A binder to this site on cofilin, an actin-binding protein, here from Eurotiomycetidae, faced two kinds of chemistry: a helix on which greasy side chains lay among small hydroxyl groups, and an N-terminal loop offering small residues and polar backbone. It had to cover the nonpolar surface without leaving polar groups unpaired. All structures and outcomes were obtained by computation, and none was tested in an experiment.

Target: MSLASGVSIADECITAFNDFRMSGNKANKTKFIIFKIADNKKEVVIDEVSQEEDYEVFRSRLEAAKDSKGNPAPRYAVYDVEYDLGGGEGKRSKIVFISWVPSDTPTLWSMIYASTRENLKNALNIHTSIHADDKGDIEWKTVLAEASGGKAGK

Starting binder, a 66-residue minibinder: SREERLRRLYERYERRARERGIDPSELERLYEVALAAVDASDDEDDFEELYEYLVDLFDEFLRRNQ

Predicted complex (target, then binder):
């Protein structure tokens, strides 16, 4: 049995993600979930569940994340990326996992998020991911390219 | 150096794991993640906190797999 870091994943995270993945074509569906590792370093929990469709709002939420001391803090997120294929091929949707660990994150937190990341991805069964330490890594064009495999708007 | 301290810590636990017949792959993964985090930072206070956290994780790993 392989065991990652000592950080468990709260059941609420799995439940919320399953609801998110299954929401499909519903109006007012969830667009993103933000997760965090609790201050005690023992558990991944939900930070926010949102129906907000404007990606820039999501991006600003990640960039504004703070720890209990007011320092920039890392987060995980999943975002439902919708995009058009060119040539009348219609719309597609892809869930992207984002590991947001700003470069000024304290060393211990950076290690904890990096060591827990794969366990969370595996528990959610997500294979498309971005490891972001800079604002440019979470710009829409970057996230869109990763979600679409470079095929969006061609 | 911080990297030397991490390497010595990992080597000590890797040896103990192998002596007990435990696959050290997760120890190696955690060590590599810790090295990457240390390379990105110059803060010595952050290092000591990381080091103690890693000792606790390695101890728990050996305990769980004994």
């Amino acid at each position: 049995m392989s065991l990652a870091s000592g950080v468990s994943i709260a059941d609420e995270c799995i439940t919320a993600f399953n609801d998110f993945r299954m929401s499909g074509n519903k109006a007012n569906k969830t667009k993103f979930i933000i997760f965090k590792i609790a201050d005690n370093k023992k558990e991944v929990v939900i930070d926010e569940v949102s129906q907000e469709e404007d990606y820039e709002v999501f991006r600003s939420r990640l960039e504004a994340a703070k720890d209990s001391k007011g320092n920039p803090a890392p987060r995980y997120a999943v975002y439902d990326v919708e995009y058009d294929l060119g040539g009348g091929e219609g719309k597609r949707s892809k869930i992207v996992f984002i590991s947001w660990v700003p470069s000024d994150t304290p060393t211990l937190w950076s290690m904890i998020y990096a060591s827990t990341r794969e366990n969370l991805k595996n528990a959610l069964n997500i294979h498309t991911s971005i490891h972001a330490d800079d604002k440019g890594d979470i710009e829409w064009k970057t996230v869109l390219a990763e979600a679409s495999g470079g095929k969006a708007g061609k | 150096s911080r990297e030397e301290r991490l390497r010595r810590l990992y080597e000590r636990y890797e040896r103990r794991a192998r002596e007990r017949g435990i696959d050290p792959s997760e120890l190696e993964r955690l060590y590599e993640v810790a090295l990457a985090a240390v390379d990105a930072s110059d803060d010595e206070d952050d290092f000591e906190e990381l080091y103690e956290y890693l000792v606790d994780l390695f101890d728990e790993f050996l305990r769980r797999n004994q």

Helices 2 and 3 of the binder faced the cofilin helix around M111. Each trial was compared with the working design, the best so far. Swapped residues are always the binder's.

## Trial 1

In Y13H+L57K, Y13 of helix 1 had no steady target contact, while L57 of helix 3 lay against cofilin S5. The pair was predicted to be highly advantageous and entered the working design. K57 still touched S5, and binder L30 gained packing on cofilin S5 and M111, although binder R29 lost its hydrogen bond to the target's S115 backbone. Lysine may suit this polar edge better than leucine, but its effect was not separated from that of H13, which stayed off the interface.

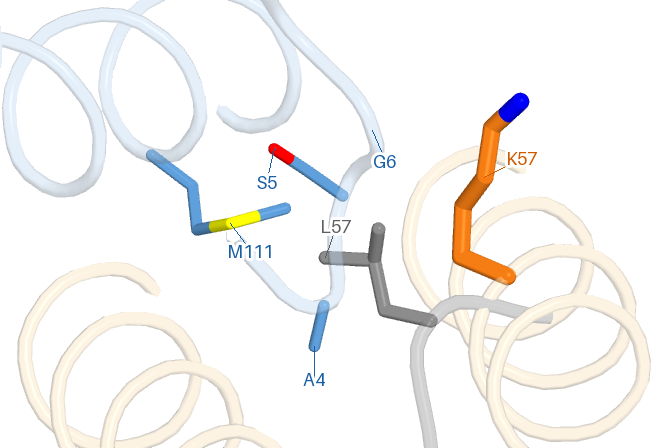
L57K beside cofilin S5 and M111, with the old side chain gray, the new one orange and target residues blue. The close-ups each come from a single predicted structure, whose polar contacts are dashed; the text counts only contacts that most of the models share.

## Trial 2

R2W+A37V+K57S changed R2, away from the interface, A37, on cofilin M111, and K57, on cofilin S5. The set was predicted to be very damaging. V37 added contact with target T107 and S57 retained S5, but binder L30 left S5 and M111, and binder S41 lost its hydrogen bond to T107. Shortening residue 57 may have loosened the packing near the target's loop.

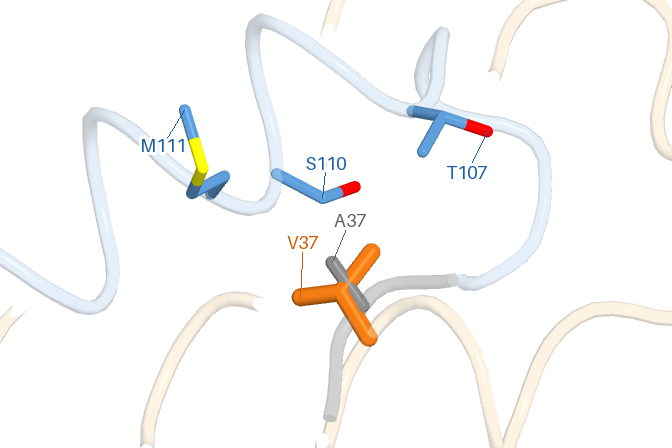
A37V with cofilin T107, S110 and M111.

## Trial 3

L27F+L30Y put aromatic rings on helix 2, where L27 grazed cofilin A4 and L30 rested on A4, S5 and M111. Predicted to be severely damaging, the swaps left no reliable binding arrangement. Tyrosine was perhaps too bulky for the space between the target's loop and helix, though F27 could also have contributed.

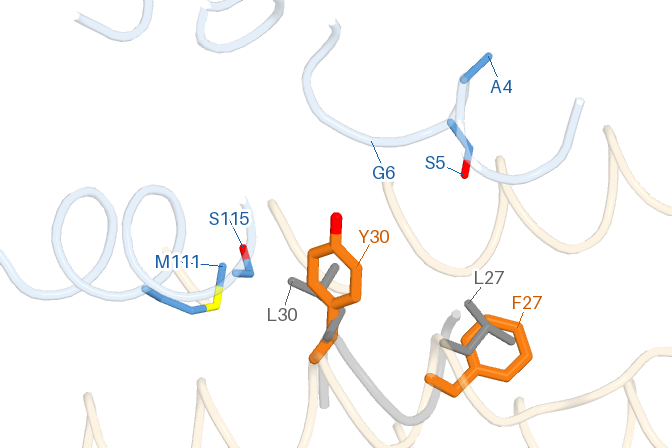
L30Y and L27F near cofilin A4, S5 and M111.

## Trial 4

A37L+Y53L involved A37, on cofilin M111, and Y53 of helix 3, which spanned target K41, L108, M111 and I112. This combination was predicted to be strongly damaging, and the binder could not be placed with confidence. Leucine probably covered less of that patch than the ring had, while L37 may have crowded M111.

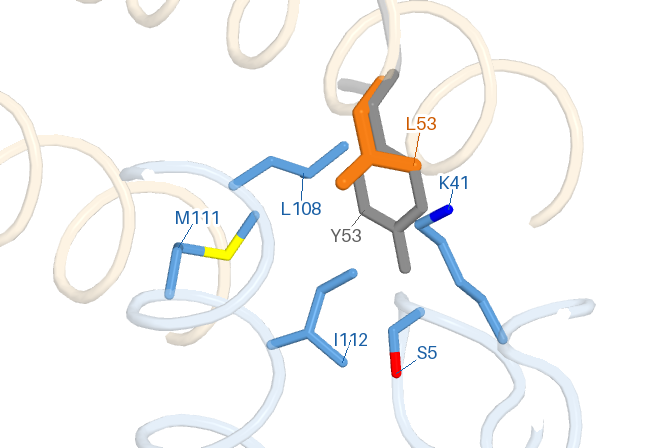
Y53L, laid onto the earlier pose, with cofilin L108, M111 and I112.

## Trial 5

D46P+Y53R+F61M ran along helix 3. D46 hydrogen-bonded to cofilin T107, including its backbone, Y53 covered the patch around target L108, and F61 touched target A4. The prediction was that the set was very damaging, with no dependable complex. Proline cannot make the side-chain hydrogen bonds of aspartate, and arginine would bring charge onto a largely nonpolar surface; either could account for the result.

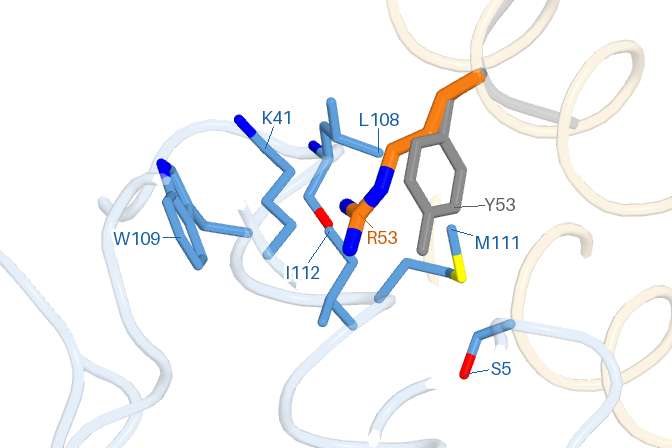
Y53R, laid onto the earlier pose, near cofilin K41, L108 and I112.

## Trial 6

L27I+E44D+D46Q altered L27, which brushed cofilin A4, E44, which had no steady partner, and D46, bonded to cofilin T107. These swaps were predicted to be damaging. Q46 preserved the hydrogen bonds and also reached target P106, and I27 still brushed A4. Binder K57 gained a hydrogen bond to the target's S5 backbone, while binder F61 came off A4. The contacts did not clearly explain the decline.

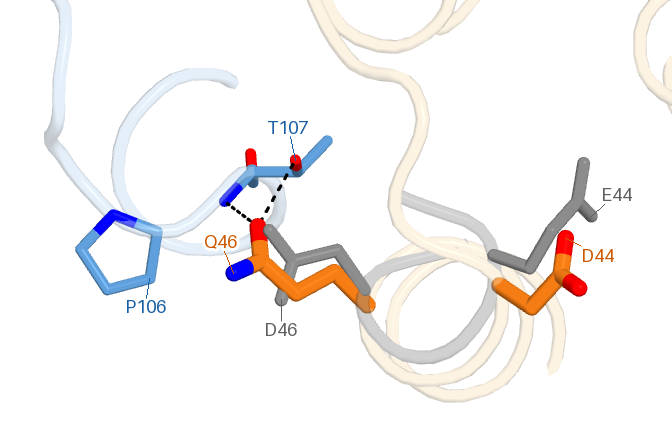
D46Q and E44D with cofilin P106 and T107.

## Trial 7

In S41I+L54I, S41 sat in the loop between helices 2 and 3 and hydrogen-bonded to cofilin T107, whereas L54 only skimmed cofilin M111. The pair was predicted to be highly damaging, and the binder's position became uncertain. Two bulky, β-branched residues may have disturbed the turn and the packing of helix 3.

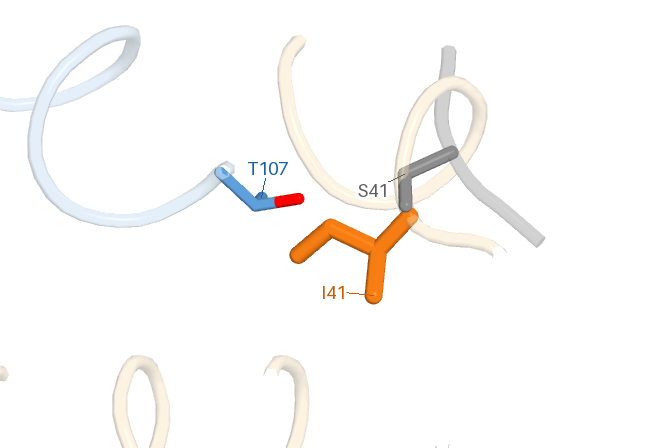
S41I, laid onto the earlier pose, beside cofilin T107.

## Trial 8

L30I+E49Q+Y53L changed L30, between cofilin's loop and M111, along with E49 and Y53, which both touched cofilin L108. A strongly damaging effect was predicted, without a trustworthy complex. Loss of the ring was shared with trial 4 and was a plausible cause, although isoleucine's different branching might also have fitted poorly at position 30.

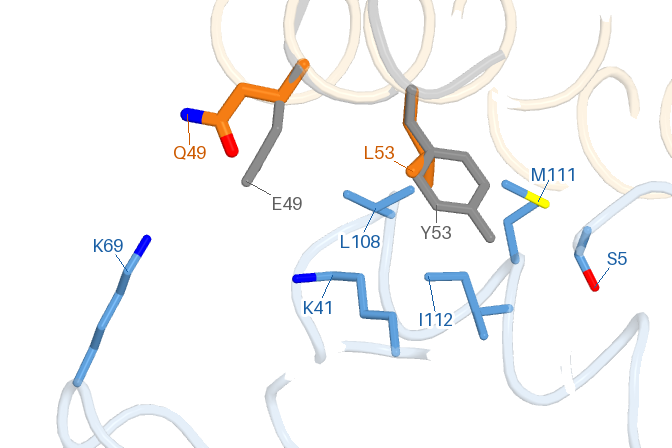
Y53L and E49Q, laid onto the earlier pose, around cofilin L108 and I112.

## Trial 9

V33W+E49A+Y53R replaced V33, which lay on cofilin M111, A114 and S115, and the same two neighbours of cofilin L108. The variant found no well-defined binding position and was predicted to be severely damaging. Tryptophan probably needed more room than the opposed helices allowed, while the other swaps would have thinned the nonpolar cover over L108.

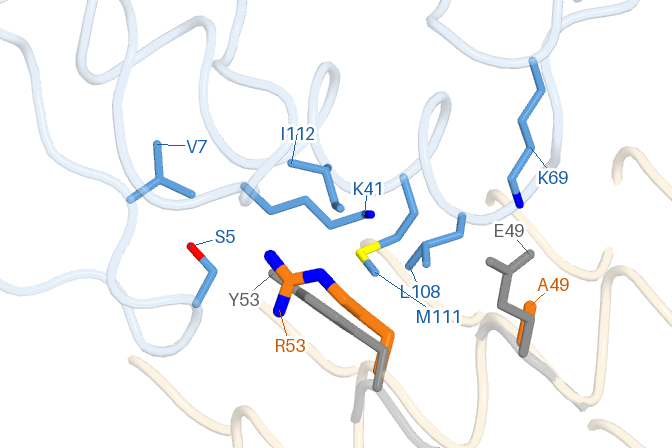
Y53R and E49A, laid onto the earlier pose, near cofilin K41, L108 and M111.

## Trial 10

Before S41M+L50I+R64Y, S41 bonded to cofilin T107, L50 packed against T107 and M111, and R64 bonded to the backbone of cofilin L3. Together the swaps were predicted to be very damaging, and no reliable pose emerged. Giving up polar contacts at both ends of the interface while reshaping a central leucine offered several possible causes.

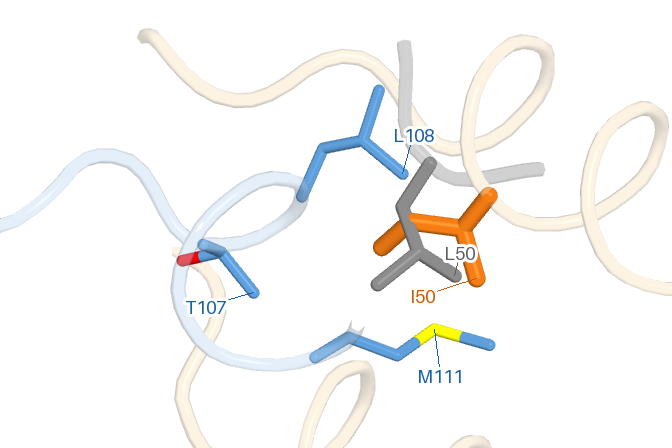
L50I with cofilin T107, L108 and M111.

## Trial 11

D46T+Y53M exchanged the aspartate bonded to cofilin T107 and the tyrosine over cofilin L108, M111 and I112. This pair was predicted to be highly damaging, leaving the complex poorly defined. Methionine is nonpolar but lacks a rigid, flat face, and threonine may have been too short to reach the target's backbone.

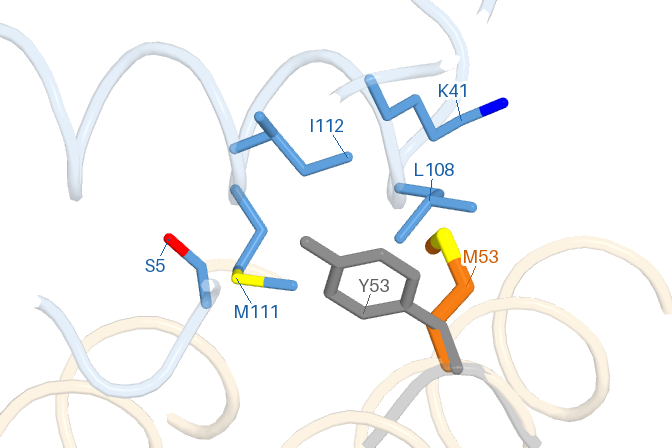
Y53M, laid onto the earlier pose, with cofilin L108, M111 and I112.

## Trial 12

L30Y+V38Q+L50Y affected L30 and L50, both on cofilin M111, and V38, in marginal contact with cofilin T107. The swaps were predicted to be strongly damaging, and the binder had no convincing placement. As in trial 3, crowding was a reasonable inference, this time with two rings entering the space around the methionine.

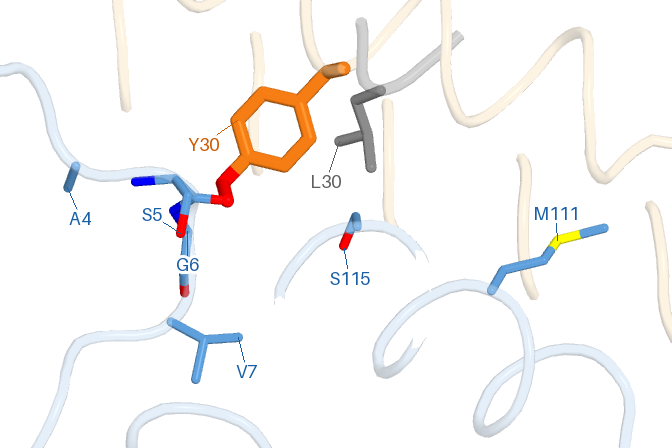
L30Y among cofilin A4, S5, M111 and S115.

## Trial 13

D46S+E49Q+R64K altered the contacts of D46 with cofilin T107, E49 with L108, and R64 with the L3 backbone. Although chemically mild, the set was predicted to be very damaging. S46 had no steady partner, Q49 scarcely met L108, and K64 only grazed target S2. Binder Y53 gained a hydrogen bond to the target's S5 backbone, but binder E26 lost contact with target A4. Serine probably lacked the reach of aspartate, and lysine the multiple donors of arginine.

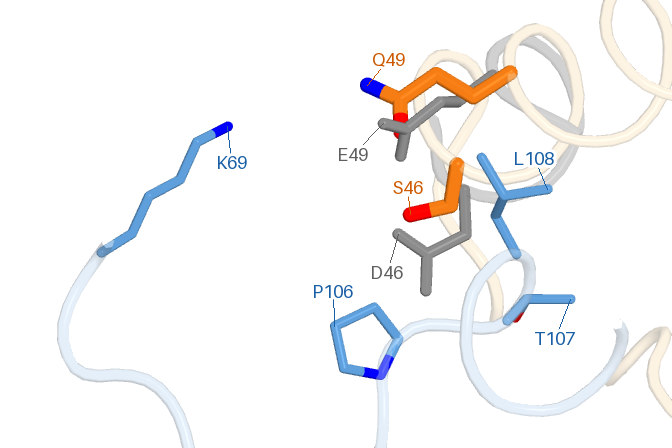
D46S and E49Q with cofilin P106, T107 and L108.

## Trial 14

In A34Q+K57I, A34 of helix 2 faced cofilin M111 and K57 lay on cofilin S5. The two swaps were predicted to be severely damaging, with no credible bound arrangement. Glutamine may have forced polar bulk into a tight nonpolar contact, and isoleucine returned a purely greasy side chain to the loop's polar edge.

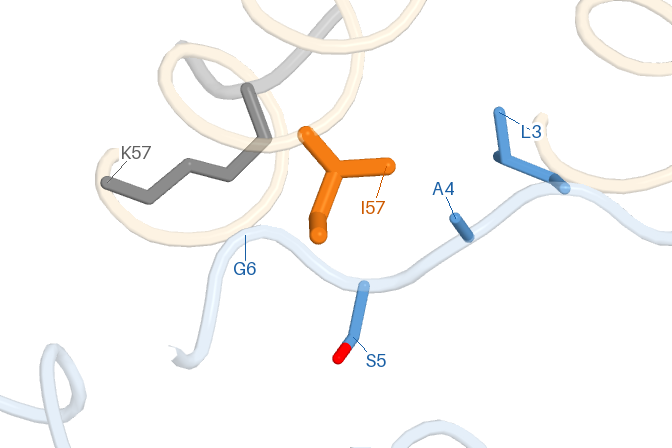
K57I beside cofilin A4, S5 and G6.

## Trial 15

E26P+V33T+R63A changed E26, on cofilin A4, V33, on cofilin M111, A114 and S115, and R63, which had no steady contact. The combination was predicted to be highly advantageous and became the working design. P26 and T33 kept their predecessors' partners, A63 stayed clear of the target, and binder R64 gained a hydrogen bond to the A4 backbone. Proline may have steadied the beginning of helix 2, while threonine kept valine's shape and offered a hydroxyl near S115. No swap's share was isolated.

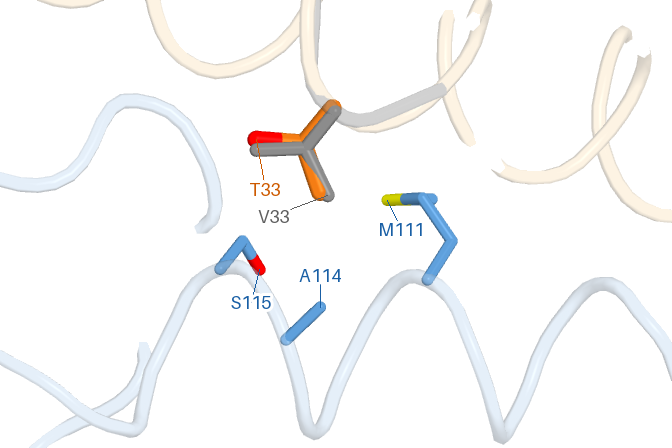
V33T against cofilin M111, A114 and S115.

## Trial 16

T33L+E49N+Y53T replaced the new threonine on cofilin M111, A114 and S115, together with E49 and Y53 over cofilin L108. Predicted to be very damaging, it gave no dependable pose. Leucine may have held the helices apart, while the shorter residues on helix 3 probably left the nonpolar patch uncovered.

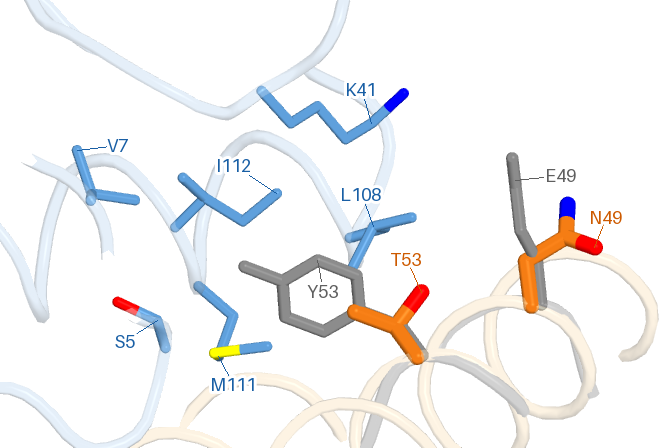
Y53T and E49N, laid onto the earlier pose, near cofilin L108, M111 and I112.

## Trial 17

L30E+E49M+Y53E involved L30 and Y53, both touching cofilin M111, and E49, on cofilin L108. The outcome was predicted to be strongly damaging, and the binder could not be positioned reliably. Burying carboxylates against the methionine would be costly, and any nonpolar contact offered by M49 was unlikely to compensate.

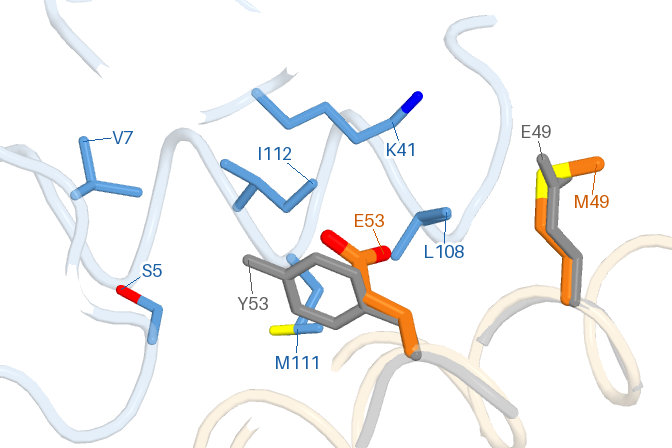
Y53E and E49M, laid onto the earlier pose, with cofilin K41, L108 and M111.

## Trial 18

R20L+A37V+D46Q changed R20 of helix 1, without a steady target contact, A37, on cofilin M111, and D46, bonded to cofilin T107. The set was predicted to be advantageous and was carried forward. V37 covered target T107, S110 and M111, and Q46 maintained the hydrogen bonds. Binder L54 gained packing on M111, while binder S41 left T107 and L20 made no steady contact. Fuller packing on the target helix may explain the gain. A37V and D46Q had appeared in trials 2 and 6, so those setbacks probably depended on the accompanying swaps or the earlier background.

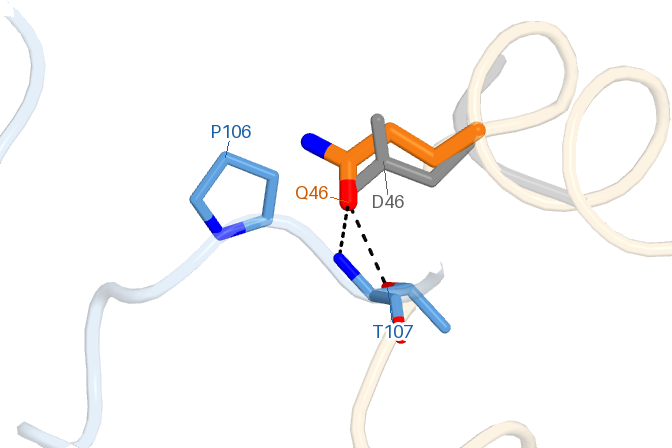
D46Q with cofilin P106 and T107.

## Trial 19

L27P+R29G+F61W lay opposite cofilin's N-terminus, where L27 grazed A4, R29 touched M1 and F61 rested on A4. These swaps were predicted to be highly damaging, and no well-supported complex remained. A second proline and a glycine could have destabilized helix 2, and tryptophan may have overfilled the space beside A4.

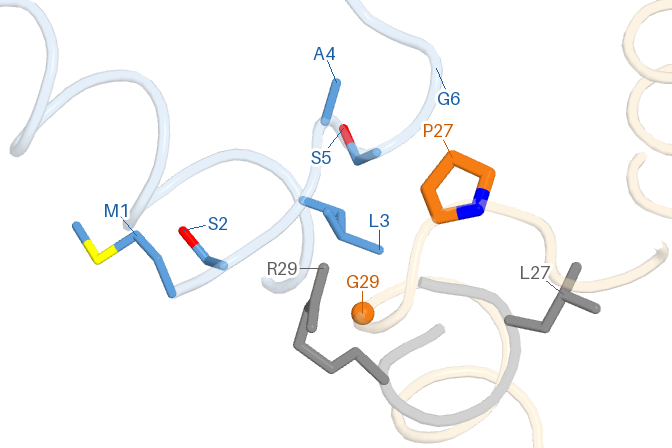
R29G and L27P near cofilin M1, L3 and A4.

## The resulting design

The best design was that of trial 18, carrying Y13H+R20L+E26P+V33T+A37V+D46Q+L57K+R63A. It was predicted to be a large improvement on the start, and its interface was modelled with confidence.

Final binder: SREERLRRLYERHERRARELGIDPSPLERLYETALAVVDASDDEDQFEELYEYLVDKFDEFLARNQ

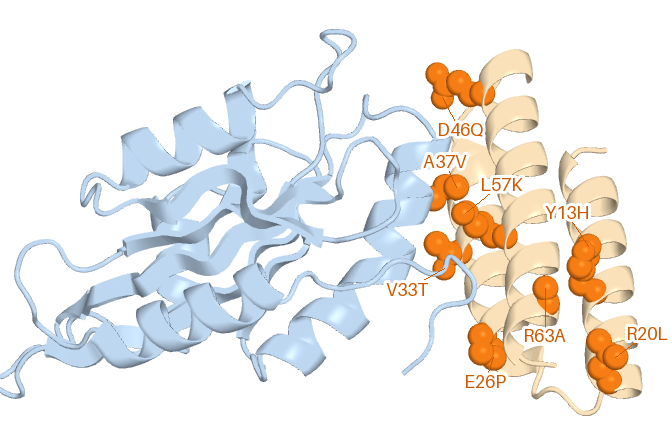
The final complex, with cofilin pale blue, the binder pale orange and side chains that differ from the start as orange spheres.

Because swaps always came in groups, preferences at single positions remained inferences. The predictions favored a close, mostly nonpolar enclosure of cofilin M111, built from binder leucines at 30, 50 and 54, alanine at 34, and compact threonine and valine at 33 and 37. They favored tyrosine at 53 across target L108, M111 and I112, with E49 alongside; every variant lacking that ring lost its defined pose.

At the edges, the predictions favored hydrogen-bonding side chains with enough reach: glutamine or aspartate at 46 for cofilin T107, and arginine at 64 for the backbone of cofilin L3 and A4. Lysine at 57, with P26, R29 and F61, completed the contact with the target's N-terminal loop. The predictions argued against rings at 30, 33 or 50, charge or large polar groups against M111, short residues at 46, and helix-breaking residues at 27 and 29.